# Reading mutations in a nanobody against methylmalonyl-CoA mutase

The target, a Streptomycetaceae methylmalonyl-CoA mutase or one domain of it: MSLTVVTCNAQYRGLLACGATSLSVVFDLPTRMGRDSDAPMASGHVGRTGVAVDSVDDMRVLFSGIPLDRISTSMAAGASAAVLVLLYQLVAEEQGVAADRLRGQAARRSRIFPPGPSARLDAELRAYCRSEIPEWFTGPQPAAAPARHGHGSTDPAVEARQAERIAKLRAWRCQERVAEALLRMRRAAAGSDNVVYPMKDALSAGATVGEVCDVLRDTWGTHPPAAADHAGGADPAGATAWRPPDPRSRRGQPFR

The starting nanobody: QVQLQESGGGLVQAGGSLRLSCAASGRTSDIYAMGWYRQAPGKERELVATIFIFGYALYADSVRGRFTIARDNAKNTVYLQMNSLNPEDTAVYYCNAKSLGSSGHGTESYWGQGTQVTVSS

Predicted structure:
């Protein structure tokens, strides 16, 4: 069974109804690597090892009916931790939750950017949280994550539905507001200003996870894949340009 | 503070193709969108296509599927490939660039001089 924001929301609400006070969220491979679910390199991975989250719309569904001031949330976020923390904060703001009542953690499991920029982003996220969501790193470790669906093929219907959600978001958002916010992110990334502040503005305007991360990849570069993964592609097809994978993706390996 | 240089207009038979280009110079680092508008005689200027700095493109319904906009980031140049042209595409085509304002807020719009496209039946 592939995970979706709807099915994960139902599981979380069930856990809370049974008395849980913390949640653990496992995101799918494209989300952890900062790629949109409709990107060619995401094909075959959407919803497979966790839930796909591409925007604030997805995070809103994931935590629908869940008061964020009453739980602690652990995110196995990978390299996109800053983006996912910001999406979580935006949902909490929509609920009217005070910033000092947000508790959680977001562990980085893999890298999108070279070591220097990755360390910079980690430091800037910590500085941002100390200022804007000061209790974020004080939450208890969650007891268990939801079951992961990580073996075998993805459900093509889940992938198609997620791509449709992104297309709808892009069609209805204000393109100018998104583009302006992403450009301010690029300015910060090229300079020394904290990138997390304009990143929040971009996500609030309806920028996707992939779009935000692409700004940083374009400015800071991309962490090269391990030697076994081929330079220039995360796909077993092995070309320097993107090529369609066979119907099965690499099993359980993070793509880079 | 942005200058736009257009090229590629001209006369073409119906069913033919043209490729417009527009190169931006000056303070180009603040440009967040570039695109094309057109104005036929006696009509208001209308959007044809625009491309945002991070790749998303919008098209007028009348050109969707026939025209393609693309950006060469290294050259600060936008291209409009126009296929399957018909006489109703006849107009002056203007390049447009949208930029963040120099004061750090607001936005500014810059226009090219225009290039004539004429499609004969």

The site is mostly helical, with nonpolar A179, L182, L183 and V215 among charged residues such as E176, E180, R184 and R187. Numbering is sequential along each chain, rather than by an antibody scheme; residues numbered 170 and above are the target's, and all others named are the binder's.

Every structure and effect here is predicted, and none is measured. Each mutant is built on, and compared with, the best design so far, called the reference.

## Mutant 1

Problem: S29 (CDR1) grazes L183, while F54 (CDR2) rests against L182, L183 and V215. Imagine a version with S29->E and F54->L. How would its affinity compare?

Solution: Predicted affinity is far lower, and no reliable pose emerges. Neither mutation can be blamed individually.

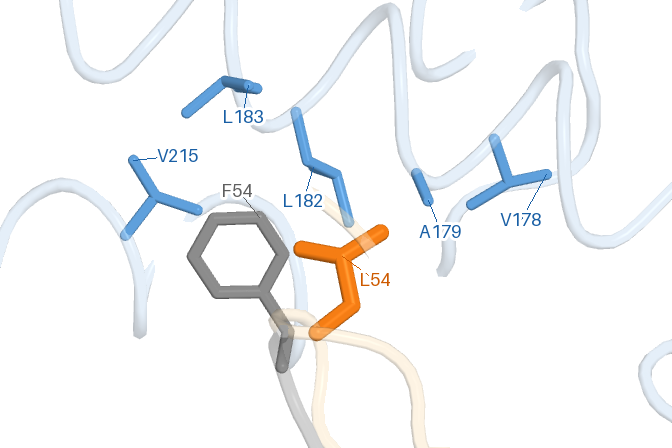
F54->L overlaid on the reference pose near L182, L183 and V215, with the old side chain gray, the new orange and the target blue. The close-ups each come from a single predicted structure, whose polar contacts are dashed; the description keeps to bonds found in a majority of the models.

## Mutant 2

Problem: In CDR2, F52 contacts Q175, E176 and A179, and Y56 contacts R170 and Q175. Do F52->Y and Y56->R tighten binding?

Solution: Yes, predicted binding is tighter, and this becomes the reference. Y52 keeps the same partners, while R56 touches Q175 but sits near the like charges of R170 and R173. F54 loses L183. Elsewhere, K98 gains a salt bridge to E176 and G101 a backbone hydrogen bond to R187, which may explain the improvement.

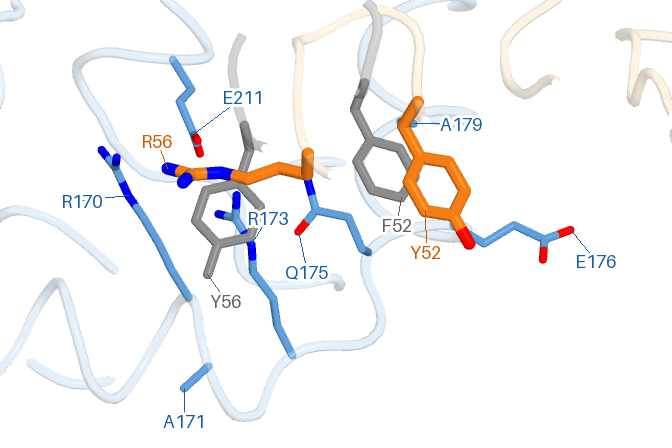
F52->Y and Y56->R beside R170, R173, Q175, E176 and A179.

## Mutant 3

Problem: In CDR3, K98 packs against and forms a salt bridge with E176; S102 has no lasting contact. Rate K98->R with S102->Y: helps, hurts, or neutral?

Solution: Neutral, as modelled, so the reference stays. Arginine preserves the salt bridge and Y102 finds no partner, which probably explains the small difference.

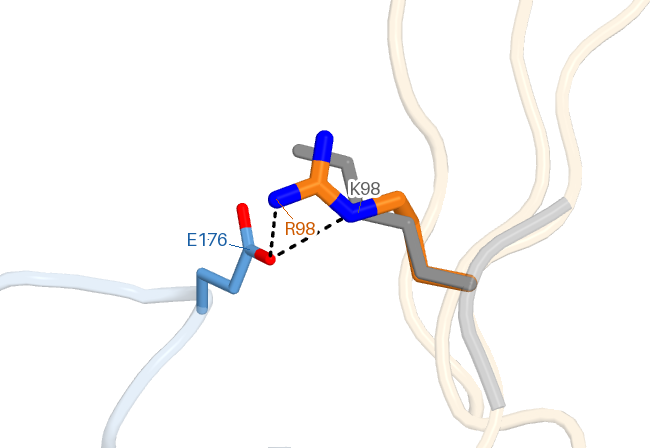
K98->R beside E176.

## Mutant 4

Problem: In CDR3, G101 and G106 make backbone hydrogen bonds to R187 and R184, respectively. What's the binding verdict on G101->E with G106->P?

Solution: Unfavorable: weaker predicted binding. Both bonds disappear, as does the packing of R56 and K98, although L58 gains contact with Q175. Proline's rigidity may disturb the loop, but its effect is not isolated.

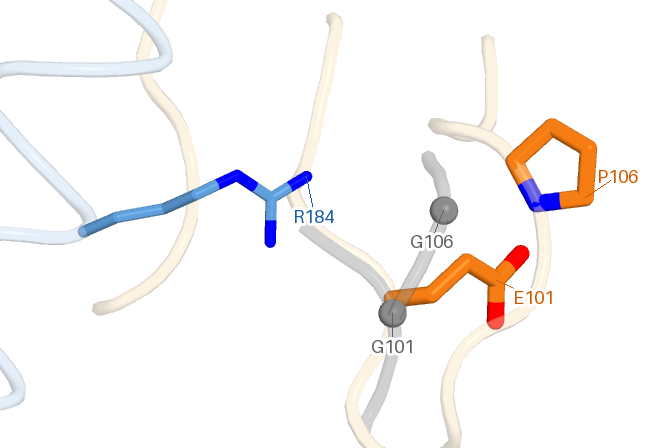
G101->E and G106->P with R184.

## Mutant 5

Problem: Y52 lies against Q175, E176 and A179. Imagine changing only Y52->K. How would affinity compare?

Solution: Computed affinity is far lower, with no dependable pose. Phenylalanine and tyrosine both fit here, suggesting that a ring's broad surface matters more than a positive charge near E176.

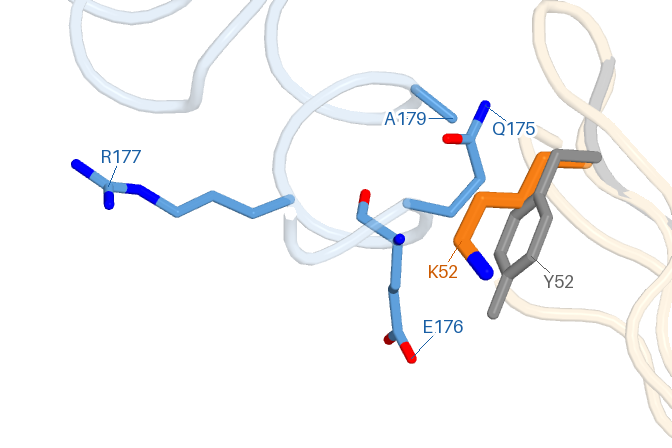
Y52->K overlaid on the reference pose near Q175, E176 and A179.

## Mutant 6

Problem: Y32 (CDR1) hydrogen-bonds to E176 and nestles against it, A179, E180 and L183. Does the Y32->R mutant bind more tightly?

Solution: No; predicted binding is much weaker, and the binder's placement is uncertain. Despite the nearby glutamates, arginine probably cannot replace the ring's fit over A179 and L183.

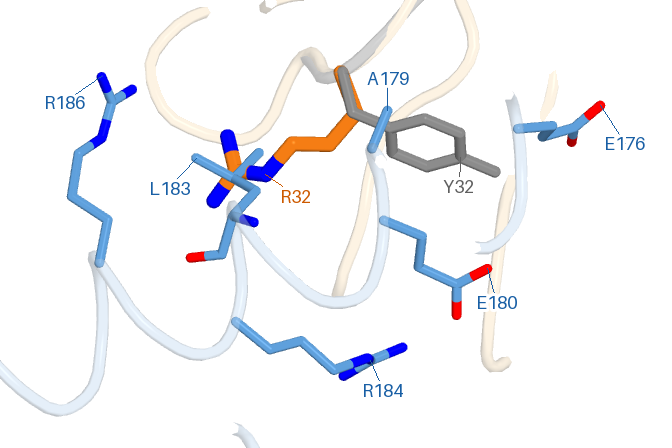
Y32->R overlaid on the reference pose near E176, A179, E180 and L183.

## Mutant 7

Problem: I53 (CDR2) brushes A179, L183 and R186, K98 pairs with E176, and T107 (CDR3) leans on E180. Rate I53->V, K98->N and T107->N together: helps, hurts, or neutral?

Solution: Hurts badly, by prediction. N107 hydrogen-bonds to E180 and R184, and F54 regains L183, but the E176 salt bridge and G106's bond to R184 vanish. Those losses plausibly outweigh the gains.

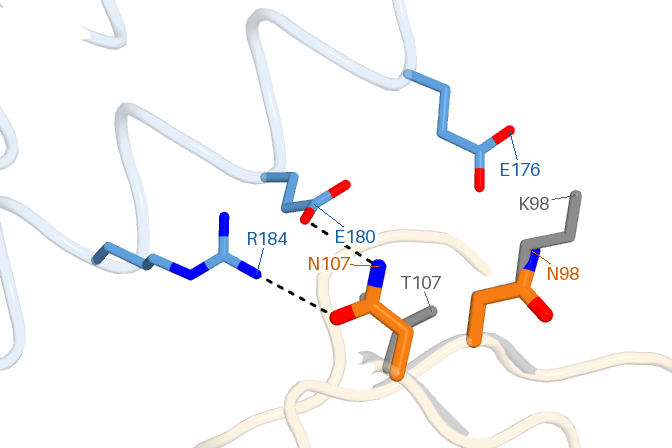
K98->N and T107->N with E176, E180 and R184.

## Mutant 8

Problem: F54 contacts L182 and V215; L100 (CDR3) lies along L183, R184 and R187. What's the verdict on F54->P with L100->I?

Solution: Unfavorable: much weaker modelled binding. P54 only skims L182, and I100 keeps L183 and R184 but loses R187. Reduced packing in both loops is a likely cause.

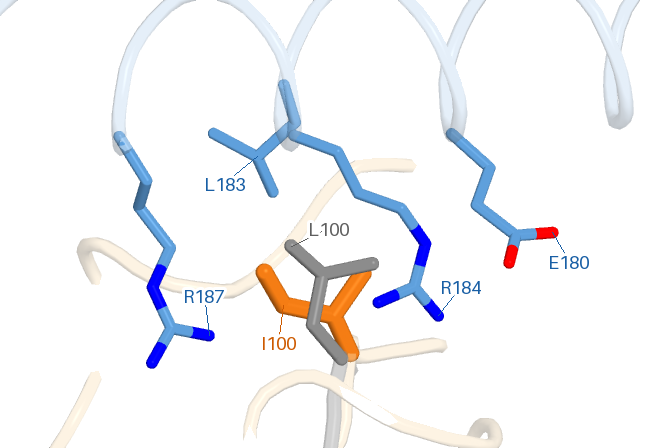
L100->I among E180, L183, R184 and R187.

## Mutant 9

Problem: D30 (CDR1) forms a salt bridge with R187, F54 meets L182 and V215, and R56 touches Q175. Imagine D30->S, F54->Y and R56->Y together. How would affinity compare?

Solution: Expected affinity is far lower, without a trustworthy pose. Tyrosine fits at 56 in the starting design, so suspicion falls more on removing D30's charge or adding a hydroxyl beside nonpolar residues.

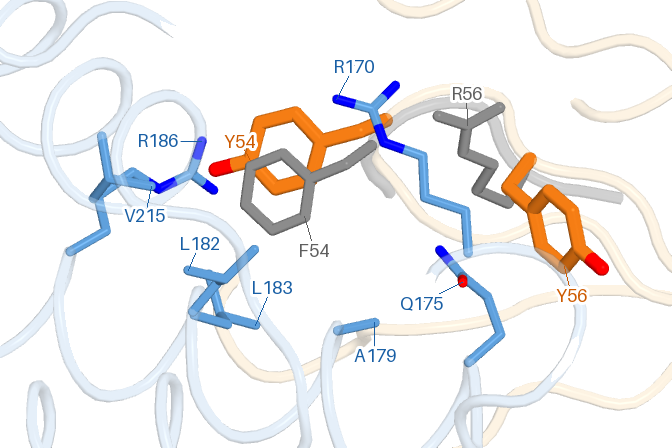
F54->Y and R56->Y overlaid on the reference pose near R170, Q175, L182 and V215.

## Mutant 10

Problem: F54 sits against L182 and V215. Does F54->L alone tighten binding?

Solution: Yes, it is predicted to bind more tightly and becomes the reference. L54 contacts E211, D214 and V215, while I53 settles against A179, L182 and R186. The smaller side chain may let CDR2 seat more closely, outweighing Y32's lost contacts with E176 and G101's lost bond to R187.

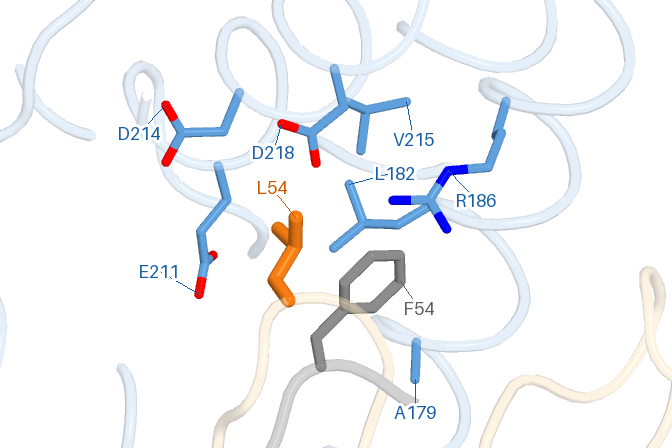
F54->L near L182, E211, D214 and V215.

## Mutant 11

Problem: I31 (CDR1) grazes L183, R56 rests against R170 and Q175, and G101 brushes R187. Rate I31->L, R56->F and G101->S together: helps, hurts, or neutral?

Solution: Hurts greatly in the prediction, leaving no credible pose. The old contacts do not reveal which mutation is responsible.

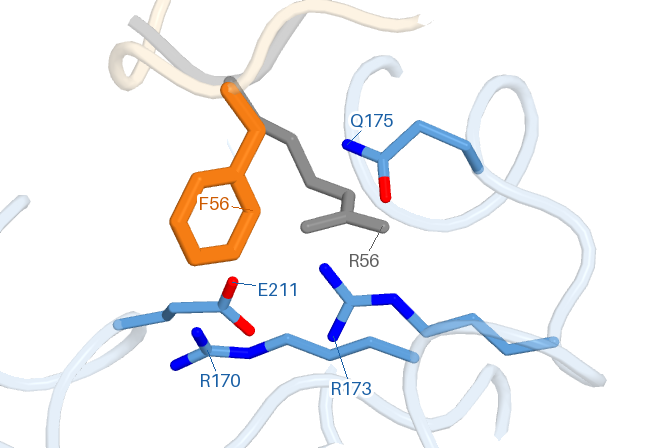
R56->F overlaid on the reference pose near R170, R173 and Q175.

## Mutant 12

Problem: S29 only just reaches L183. What's the binding verdict on S29->E?

Solution: Indifferent: no real predicted change, so the reference stays. E29 remains peripheral, and R56 gains a hydrogen bond to Q175. The pair from mutant 1 is thus tolerated alongside Y52 and R56, suggesting that its effect depends on the surrounding sequence.

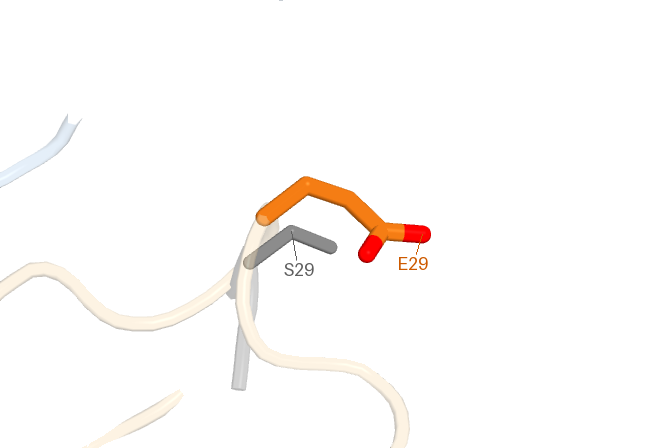
S29->E, with no target residue close enough to draw.

## Mutant 13

Problem: Y32 covers A179, E180 and L183; I53 meets A179, L182, L183 and R186; L100 spans E180, L183, R184 and R187. Imagine Y32->V, I53->P and L100->P together. How would affinity compare?

Solution: Predicted affinity is far lower, with no settled pose. Smaller side chains probably strip packing from around L183, and the prolines may also distort their loops.

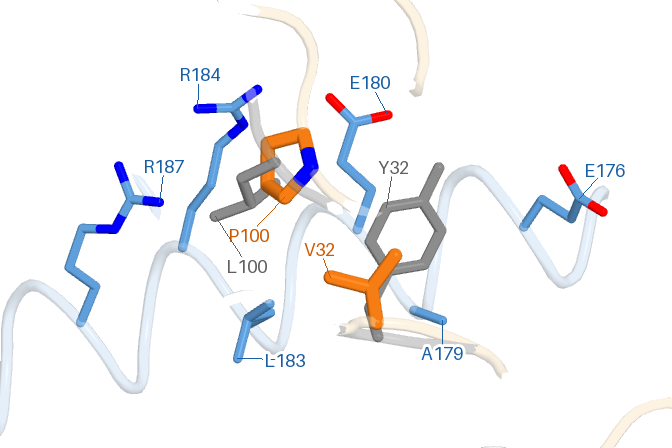
Y32->V and L100->P overlaid on the reference pose near A179, E180, L183 and R184.

## Mutant 14

Problem: S29 skims L183, G106 makes a backbone hydrogen bond to R184, and T107 contacts E180. Do S29->W, G106->K and T107->K tighten binding?

Solution: No; computed binding is much weaker, and the binder shifts. W29 only brushes L183 and R187, K106 has no stable partner, and K107 moves to E176. I53, L58 and K98 each lose packing, so the bulkier residues may be pushing the interface out of alignment.

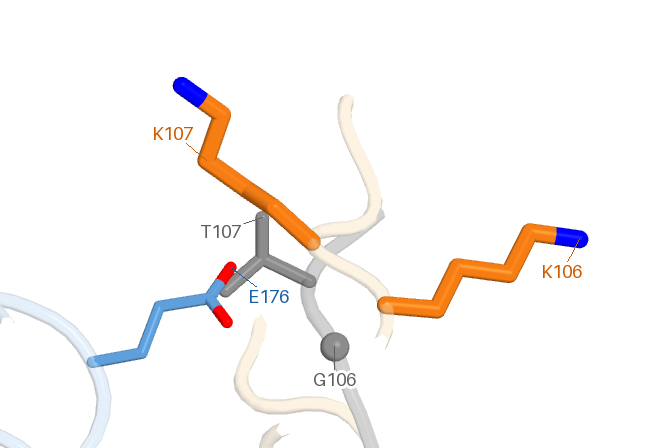
G106->K and T107->K near E176, with the reference binder overlaid on the mutant's pose.

## Mutant 15

Problem: In CDR3, S99 and H105 have no lasting target contact, and G101 grazes R187. Rate S99->A, G101->L and H105->S together: helps, hurts, or neutral?

Solution: Helps, as modelled, and all three carry forward. L101 makes a backbone hydrogen bond to R187, S105 takes over G104's backbone bond to R184, and A99 stays clear of the target. Together they may favor a loop shape that presents its backbone to these arginines.

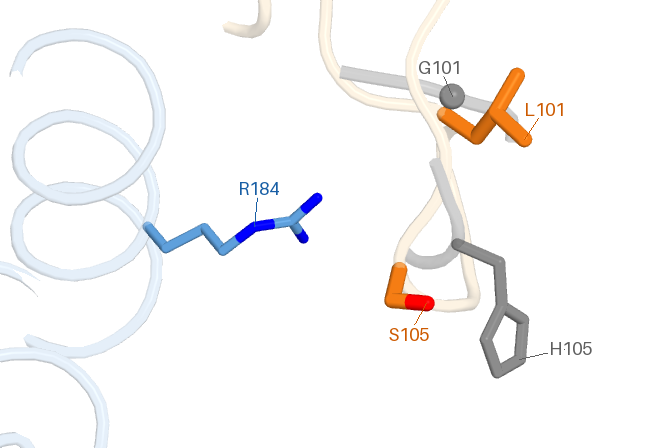
G101->L and H105->S with R184.

## Mutant 16

Problem: Y32 contacts A179, E180 and L183; L100 contacts E180, L183, R184 and R187; G106 now just brushes R184. What's the verdict on Y32->V, L100->G and G106->N?

Solution: Unfavorable: far weaker predicted binding, with no convincing pose. As in mutant 13, losing large side chains at 32 and 100 is a plausible cause.

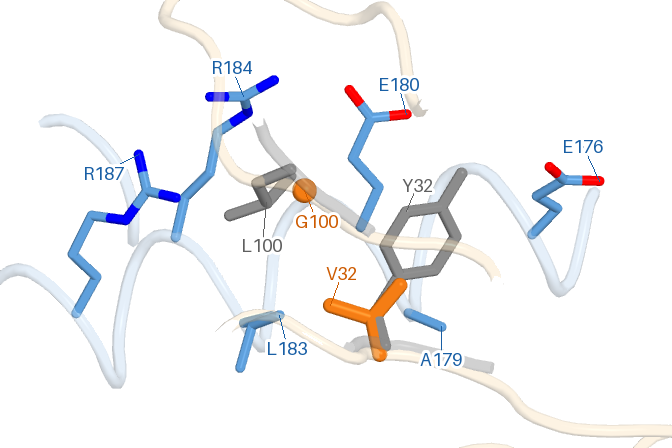
Y32->V and L100->G overlaid on the reference pose near E180, L183, R184 and R187.

## What this target wants

The best design is mutant 15: QVQLQESGGGLVQAGGSLRLSCAASGRTSDIYAMGWYRQAPGKERELVATIYILGRALYADSVRGRFTIARDNAKNTVYLQMNSLNPEDTAVYYCNAKALLSSGSGTESYWGQGTQVTVSS

It carries F52->Y, F54->L, Y56->R, S99->A, G101->L and H105->S. Its interface is confidently modelled, and it is predicted to bind far better than the start.

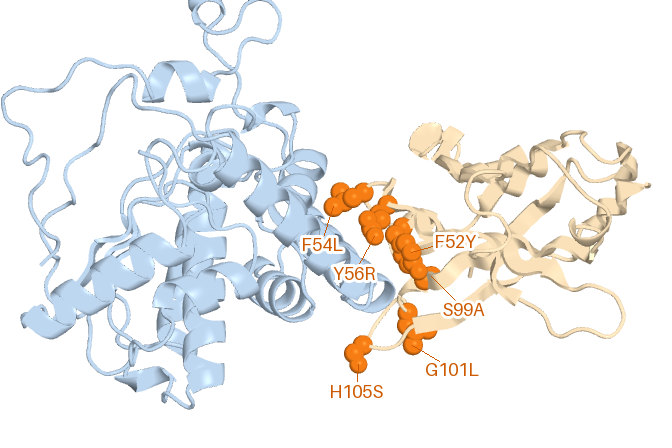
The final complex, with the target pale blue, the binder pale orange and side chains that differ from the start as orange spheres.

The predictions favor aromatic rings at binder positions 32 and 52, with hydrophobic I53 and L100 completing the cover over the target's A179 and L183. At 54 they prefer leucine to phenylalanine, at least alongside Y52 and R56, which both contact Q175.

Around this core, the favored designs keep acidic D30 opposite R187, a basic residue at 98 near E176, small T107 against E180, and a CDR3 backbone able to hydrogen-bond with R184 and R187.

The predictions argue most directly against replacing either ring with a long, positive side chain. On the less certain evidence of combined mutations, they also discourage prolines in the contact loops, smaller residues at 32 and 100, and lysines at 106 and 107.